# Minibinder substitutions against an AraC effector-binding protein

The target was an AraC effector-binding domain-containing protein from Domibacillus.

Target sequence: MNPKIVDVRAVTVVGYEMSGTQEEIAALRPEWKERFLEAAGQIPEQTDGHLMDICLKRAGQLYTHCIAMEVNHIDIIPAGMSSLTIPAGSYALLEFHGEAEEVKYGFRSILTWAREHNVRLDANEFRIHVTVSDGHHHLYWRLADKRSEAIEEAV

Starting binder: MREPTPEERRAFARDERAFDESARKVLRALRELREAPPEDRAEVKKKARVAMAVLDPVFNYLMVVHPGFPALDRLAERIDRIDREFDKAMQ

Predicted structure:
């Protein structure tokens, strides 16, 4: 499977946001996912019900992650949840088939592909793992701003 | 390929040290798992998962920010070896 560049619209998600060091987030993520899945039925206006695990932001040693689902519009937000917007923009998209534990290899495939094709990924914002169904995932990684057009010499 | 500036070399060295530290934490957790008595293995596996969850984004950051450094090929080999050892140990 080869990544492709897609232009996506802004989407609204509702879910749990967590911030901390990567160690803190990794230790808490299984519990937060379990809590989210138990409460997700309370989220109105879900588009497809697909679970999203989102790295929203990296600032030095601090990360902000979100476990959420896309909604058509904001209605009632369950207790402890918040809403967020995933920005419109260009993303590298990989359709990945495998176990959830193997998703890291999917993101690494996007990295390798981007390096080989001179595609600049964003180091700090918006890596998105969508679970479409068991063993079927969509992985998004936001593109960084393009280099100067003069350097690339678009033909 | 142009030669990196001193600033670029310092930034890479800093980020490579973060990779090395994270890699050592994974390897220590895997050694601890090999030595753990059966009643402790679940907790030590959790420690190893956390350590690996840190190493992966540290490597990803290096690849995104420092794509022109040849040393990345060696770091890619290192994380591939660690991944194989980790996956085997978590069975």

All structures and binding changes described here were predicted computationally rather than measured at the bench.

## Mutant 1: V50N/M52F/A53Y/F86Y

In the starting binder, the first baseline, V50 on helix 2 rested against target E23, A26 and A27, while binder M52, A53 and F86 only grazed the target. With these substitutions, the mutant was predicted to rank far below the baseline.

F52 and Y53 settled against target K104 and A26 respectively, but N50 made little contact and Y86 none that lasted. A polar amide at position 50 probably suited the target's alanine patch poorly.

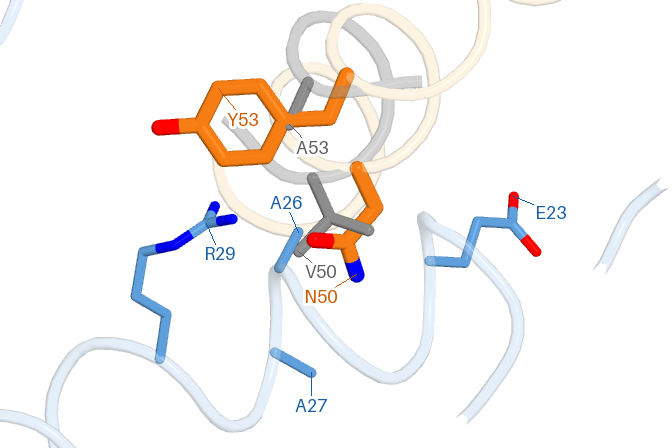
V50N/A53Y near target E23, A26, A27 and R29, with old side chains gray, new ones orange and target residues blue. Here and below, any dashes link polar atoms that lie close in one sampled model; a bond that most other predictions lack is treated as absent in the text.

## Mutant 2: V50A/F59S/F69Y/D87N

Binder V50 covered the alanine patch, F59 lay against target R108, and F69 brushed target R115. Binder D87 formed a salt bridge with target K104 and a hydrogen bond with target Y105. Once substituted, the binder was expected to grip far more loosely than the baseline.

No reliable bound arrangement emerged. Shrinking two hydrophobic side chains while removing a charge may have stripped away too much of the interface.

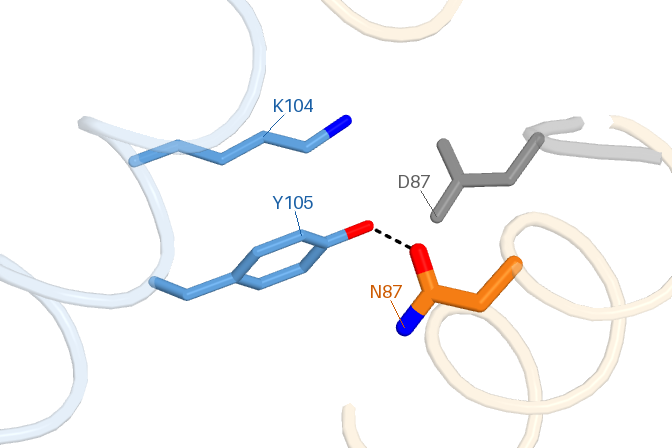
D87N beside target K104 and Y105.

## Mutant 3: V54L/L72I

Binder V54 on helix 2 touched target Q22 and E23, and L72 on helix 3 touched target R115. Under V54L/L72I, predicted affinity fell sharply.

The mutant could not be placed on the target with confidence. Both substitutions preserved hydrophobicity, suggesting that side-chain shape mattered at one or both sites.

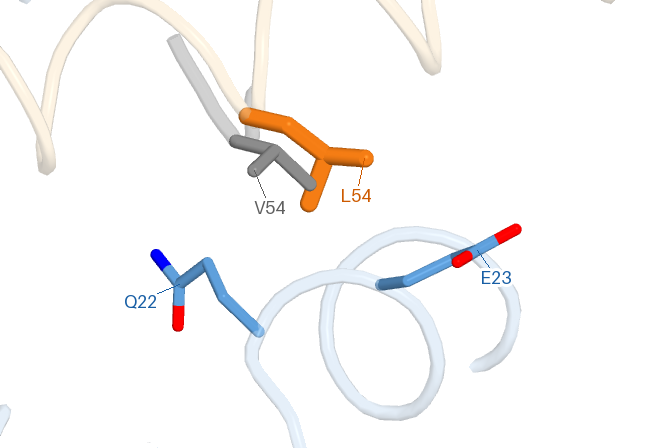
V54L beside target Q22 and E23.

## Mutant 4: M63N/D83H

Binder M63 contacted target L111, while D83 on helix 3 bridged target K104 and R108 and leaned on Y105. Introduced into the baseline, M63N/D83H produced a large loss in modelled binding.

N63 still reached target L111, and H83 touched target K104 and Y105, but without salt bridges. Binder D56 also lost its bridge to target R108, and binder P67 and L72 left target R115. Removing an acid from between two basic residues was a plausible cause, though it was not tested alone.

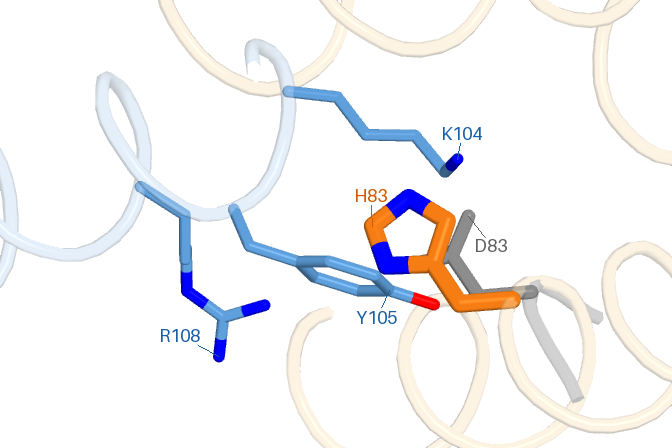
D83H among target K104, Y105 and R108.

## Mutant 5: A53N/D56W/D83Q/D87E

Binder A53 lightly touched target Q22 and A26, and the three aspartates supplied salt bridges to the target's K104 and R108 patch. With these substitutions, the binder's computed rank was far below the baseline's.

The prediction gave no trustworthy complex. E87 retained its charge, but neutral residues at 56 and 83, one of them very bulky, probably matched the basic patch badly.

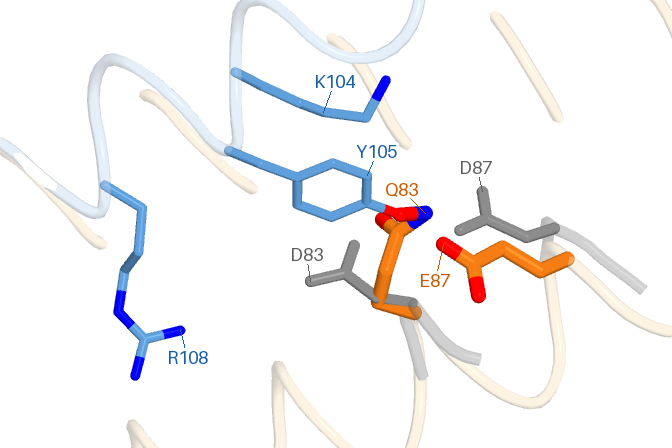
D83Q/D87E near target K104, Y105 and R108.

## Mutant 6: A53I/D56Q/D80P/F86L

Binder D56 and D80 both paired with target R108, whereas A53 and F86 made only glancing contacts. Once these changes were made, the modelled grip was much looser than the baseline's.

How the mutant would dock was left uncertain. It lacked two acidic partners for target R108, and proline, which cannot donate a backbone hydrogen bond, may have distorted helix 3.

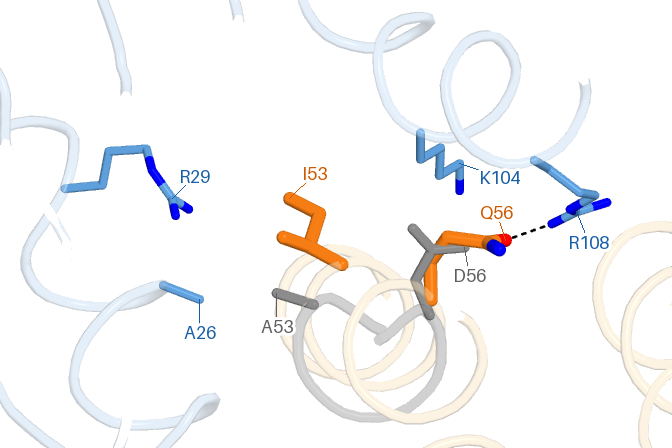
A53I/D56Q with target A26, R29, K104 and R108.

## Mutant 7: V54I/D56E

Binder V54 sat against target Q22 and E23, and D56 formed a salt bridge with target R108. Under V54I/D56E, computed affinity dropped steeply.

E56 kept the bridge and also touched target K104, but I54 retained only target E23, and binder Y61 came away from target R58 and A123. Each side chain grew by just one carbon, which may have been enough to shift a closely fitted helix 2.

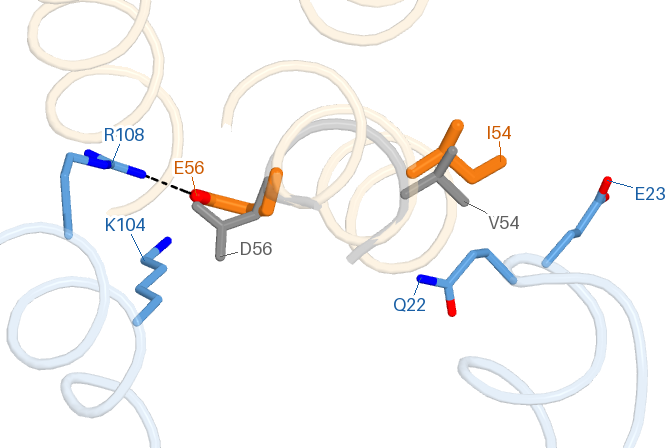
V54I/D56E with target Q22, E23, K104 and R108.

## Mutant 8: F69W/D73V

Binder F69, in the loop before helix 3, skimmed target R115, with which binder D73 formed a salt bridge. Added to the baseline, F69W/D73V produced a loss in predicted binding.

Neither new residue held a steady contact. Binder P67 and L72 also released target R115, and V64 left target L121. The aspartate may have held that arginine in place for its other partners, although the larger tryptophan could also have disturbed the loop.

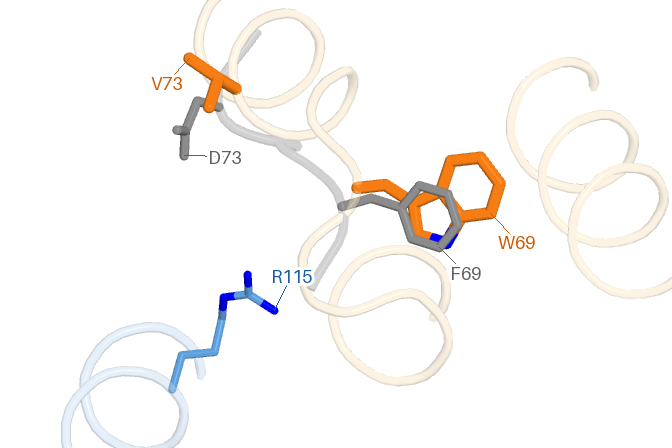
F69W/D73V around target R115.

## Mutant 9: V50L/D56N/F59N/D83A

Binder V50 lay on the alanine patch, while D56, F59 and D83 converged on target R108. With all four replaced, the mutant was expected to rank far behind the baseline.

L50 kept target A26 and A27 but lost E23. N56 touched target K104, N59 made only faint contacts, and A83 formed a backbone hydrogen bond with target Y105. These contacts apparently could not make up for the missing salt bridges.

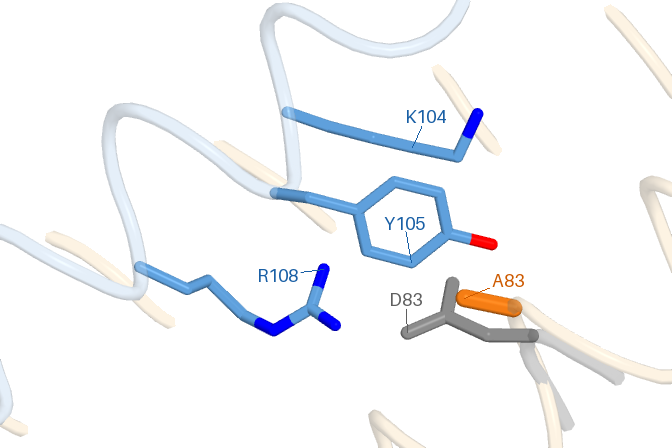
D83A near target K104, Y105 and R108.

## Mutant 10: P37A/M52A/N60S/I79L

Binder P37 lay in a loop with no stable target contact, and M52 grazed target K104. Binder N60 touched target L111 and W141, and I79 touched target R108. Once these substitutions were made, the binder was predicted to grip more tightly, and all four were carried into a new baseline.

S60 kept target L111, L79 kept target R108, and neither alanine engaged the target. Binder F59 lost its packing, and D80 and D87 lost their salt bridges. The contacts did not explain the gain.

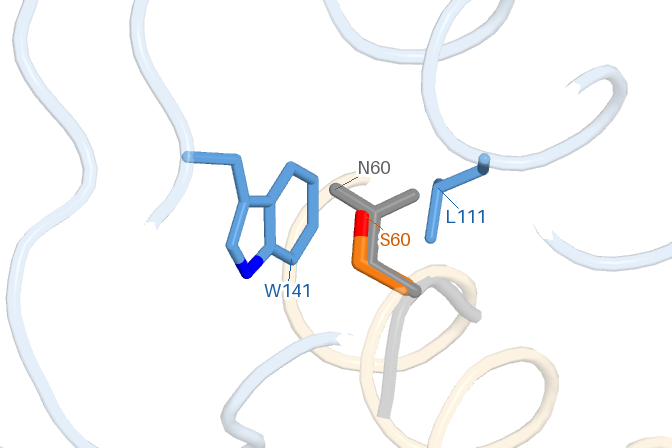
N60S beside target L111 and W141.

## Mutant 11: V50I/A53S/Y61R/D87H

In the new baseline, V50 covered the alanine patch and A53 brushed its edge. Binder Y61 lay against target R58 and A123, and D87 hydrogen-bonded to target Y105. Under these substitutions, expected affinity went down.

I50, S53 and H87 preserved the earlier contacts. R61, however, lost target A123 and put a positive charge beside target R58, making repulsion the likeliest explanation.

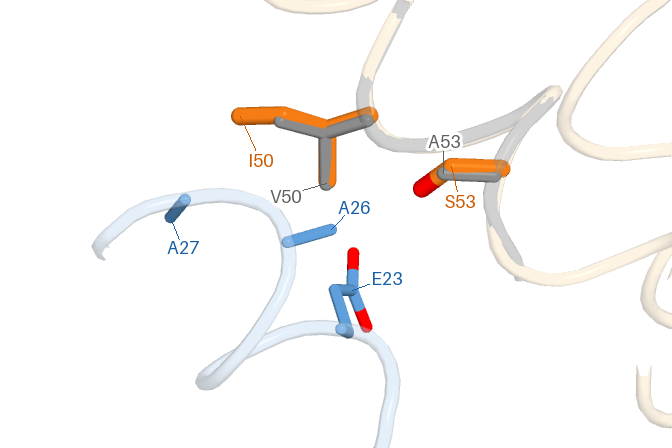
V50I/A53S near target E23, A26 and A27.

## Mutant 12: Y61L/V64A

Binder Y61 spanned target R58 and A123, while V64 nestled among target L121, A123 and W141. Introduced into the baseline, Y61L/V64A reduced computed binding.

L61 retained only target R58, and A64 only target A123. The smaller side chains probably left this largely hydrophobic surface underfilled, and a restored salt bridge from binder D80 to target R108 did not compensate.

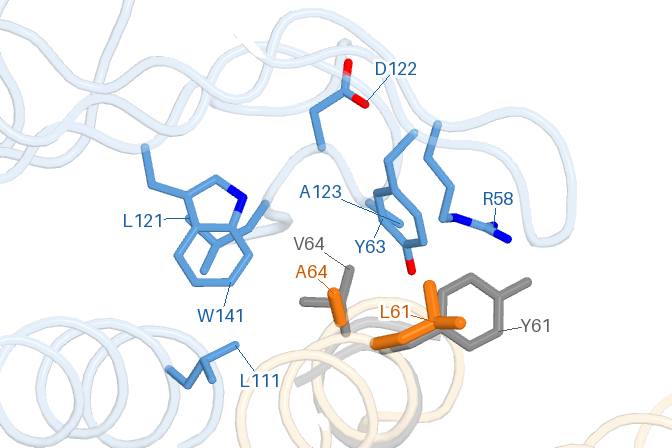
Y61L/V64A with target R58, Y63, L111, L121, D122, A123 and W141.

## Mutant 13: P57G/S60T

On helix 2, binder P57 contacted target Q22 and S60 contacted target L111. With P57G/S60T, the mutant was predicted to rank alongside the baseline, which was kept.

T60 reached target W141 as well as L111, while G57 scarcely met target Q22. Binder Y61 lost target A123, and V64 lost target L121. The gains and losses in packing may have roughly cancelled.

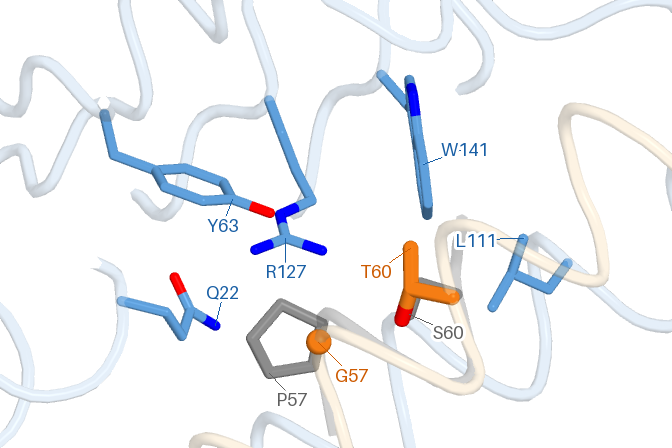
P57G/S60T with target Q22, Y63, L111, R127 and W141.

## Mutant 14: S60Y/V65Q/D73E/D83Q

Binder S60 touched target L111 and V65 skimmed target A123. Binder D73 paired with target R115, and D83 with target K104 and R108. Once these were replaced, the predicted grip was far looser than the baseline's.

Y60 hydrogen-bonded to the backbone of target K104 and pressed against target F107, R108, R127 and W141, while Q65 stayed peripheral. Binder K25 and D80 gained salt bridges, but those at binder positions 56, 73 and 83 disappeared. The lost pairings probably outweighed the new contacts, and the tyrosine may have crowded the interface.

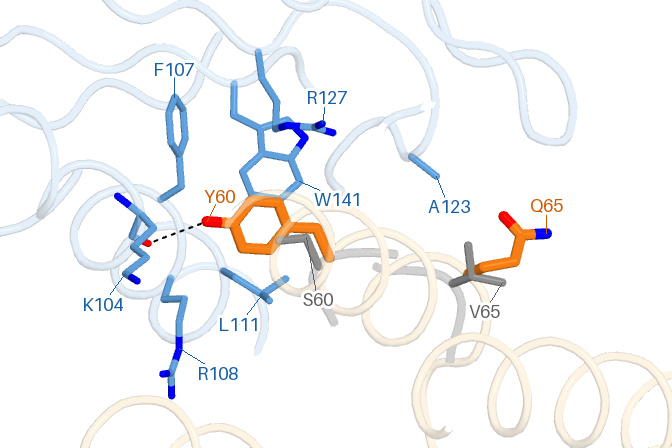
S60Y/V65Q with target K104, F107, R108, L111, A123, R127 and W141.

## Mutant 15: D56Q/P57R/P67D/D83I

Binder D56 and D83 engaged target K104 and R108, P57 touched target Q22, and P67 made a backbone hydrogen bond with target R115. Placed in the baseline, these substitutions produced a large loss in expected binding.

No dependable binding geometry was found. Removing two acids and adding an arginine probably undermined the attraction to the target's basic patch.

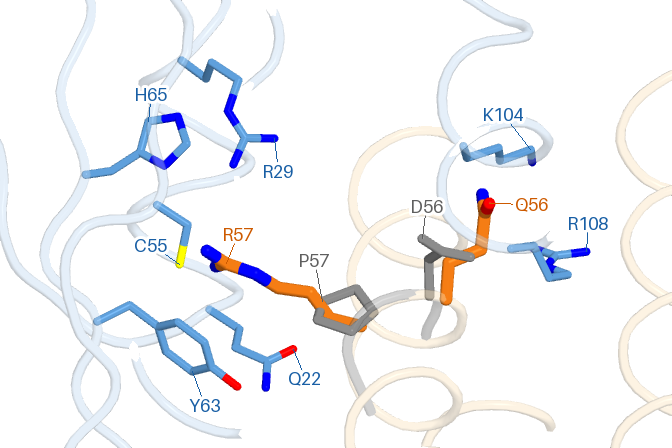
D56Q/P57R overlaid on the baseline's pose, with target Q22, R29, C55, Y63, H65, K104 and R108.

## Mutant 16: V50I/P57G

Binder V50 rested on target E23, A26 and A27, and P57 on target Q22. With V50I/P57G, the mutant was predicted to rank above the baseline, and both substitutions were kept.

I50 covered the same residues, while G57 only brushed target Q22. Isoleucine may have filled the patch more fully, and removing proline may have relaxed helix 2. Each had appeared before in a mutant that brought no improvement, and neither was tested alone, so the credit could not be assigned.

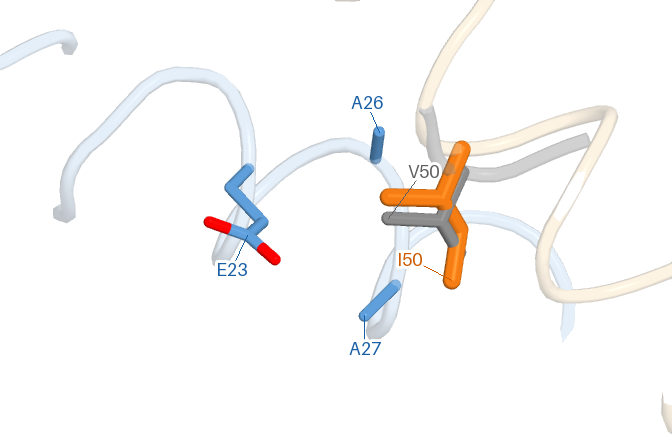
V50I against target E23, A26 and A27.

## Final design and target preferences

The best design overall was mutant 16, which carried P37A/V50I/M52A/P57G/N60S/I79L relative to the start and had a confidently predicted interface.

Final binder: MREPTPEERRAFARDERAFDESARKVLRALRELREAAPEDRAEVKKKARIAAAVLDGVFSYLMVVHPGFPALDRLAERLDRIDREFDKAMQ

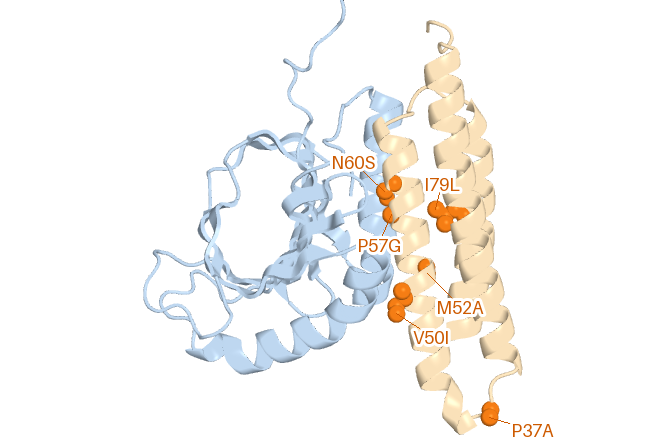
The final complex, with the target pale blue, the binder pale orange and side chains that differ from the start as orange spheres.

The predictions favored aspartates facing the target's basic residues: binder D56 at target R108, D83 between target K104 and R108, and D73 at target R115. Every mutant that changed one fared worse, even with glutamate, though always alongside other substitutions. Salt bridges from binder D80 and D87 appeared dispensable. In the final model, binder F59 and L79 flanked target R108, while binder M63, L72 and the backbone of P67 and F69 surrounded target R115.

Along binder helix 2, the predictions favored a branched hydrophobic residue at 50 for the alanine patch, valine at 54, a small side chain at 60, tyrosine at 61 against target R58, and valine at 64 against target L121, A123 and W141. They argued against neutralizing the key aspartates, placing positive charge near target R58, enlarging binder position 54, or shrinking the side chains at 50, 59, 61 and 64.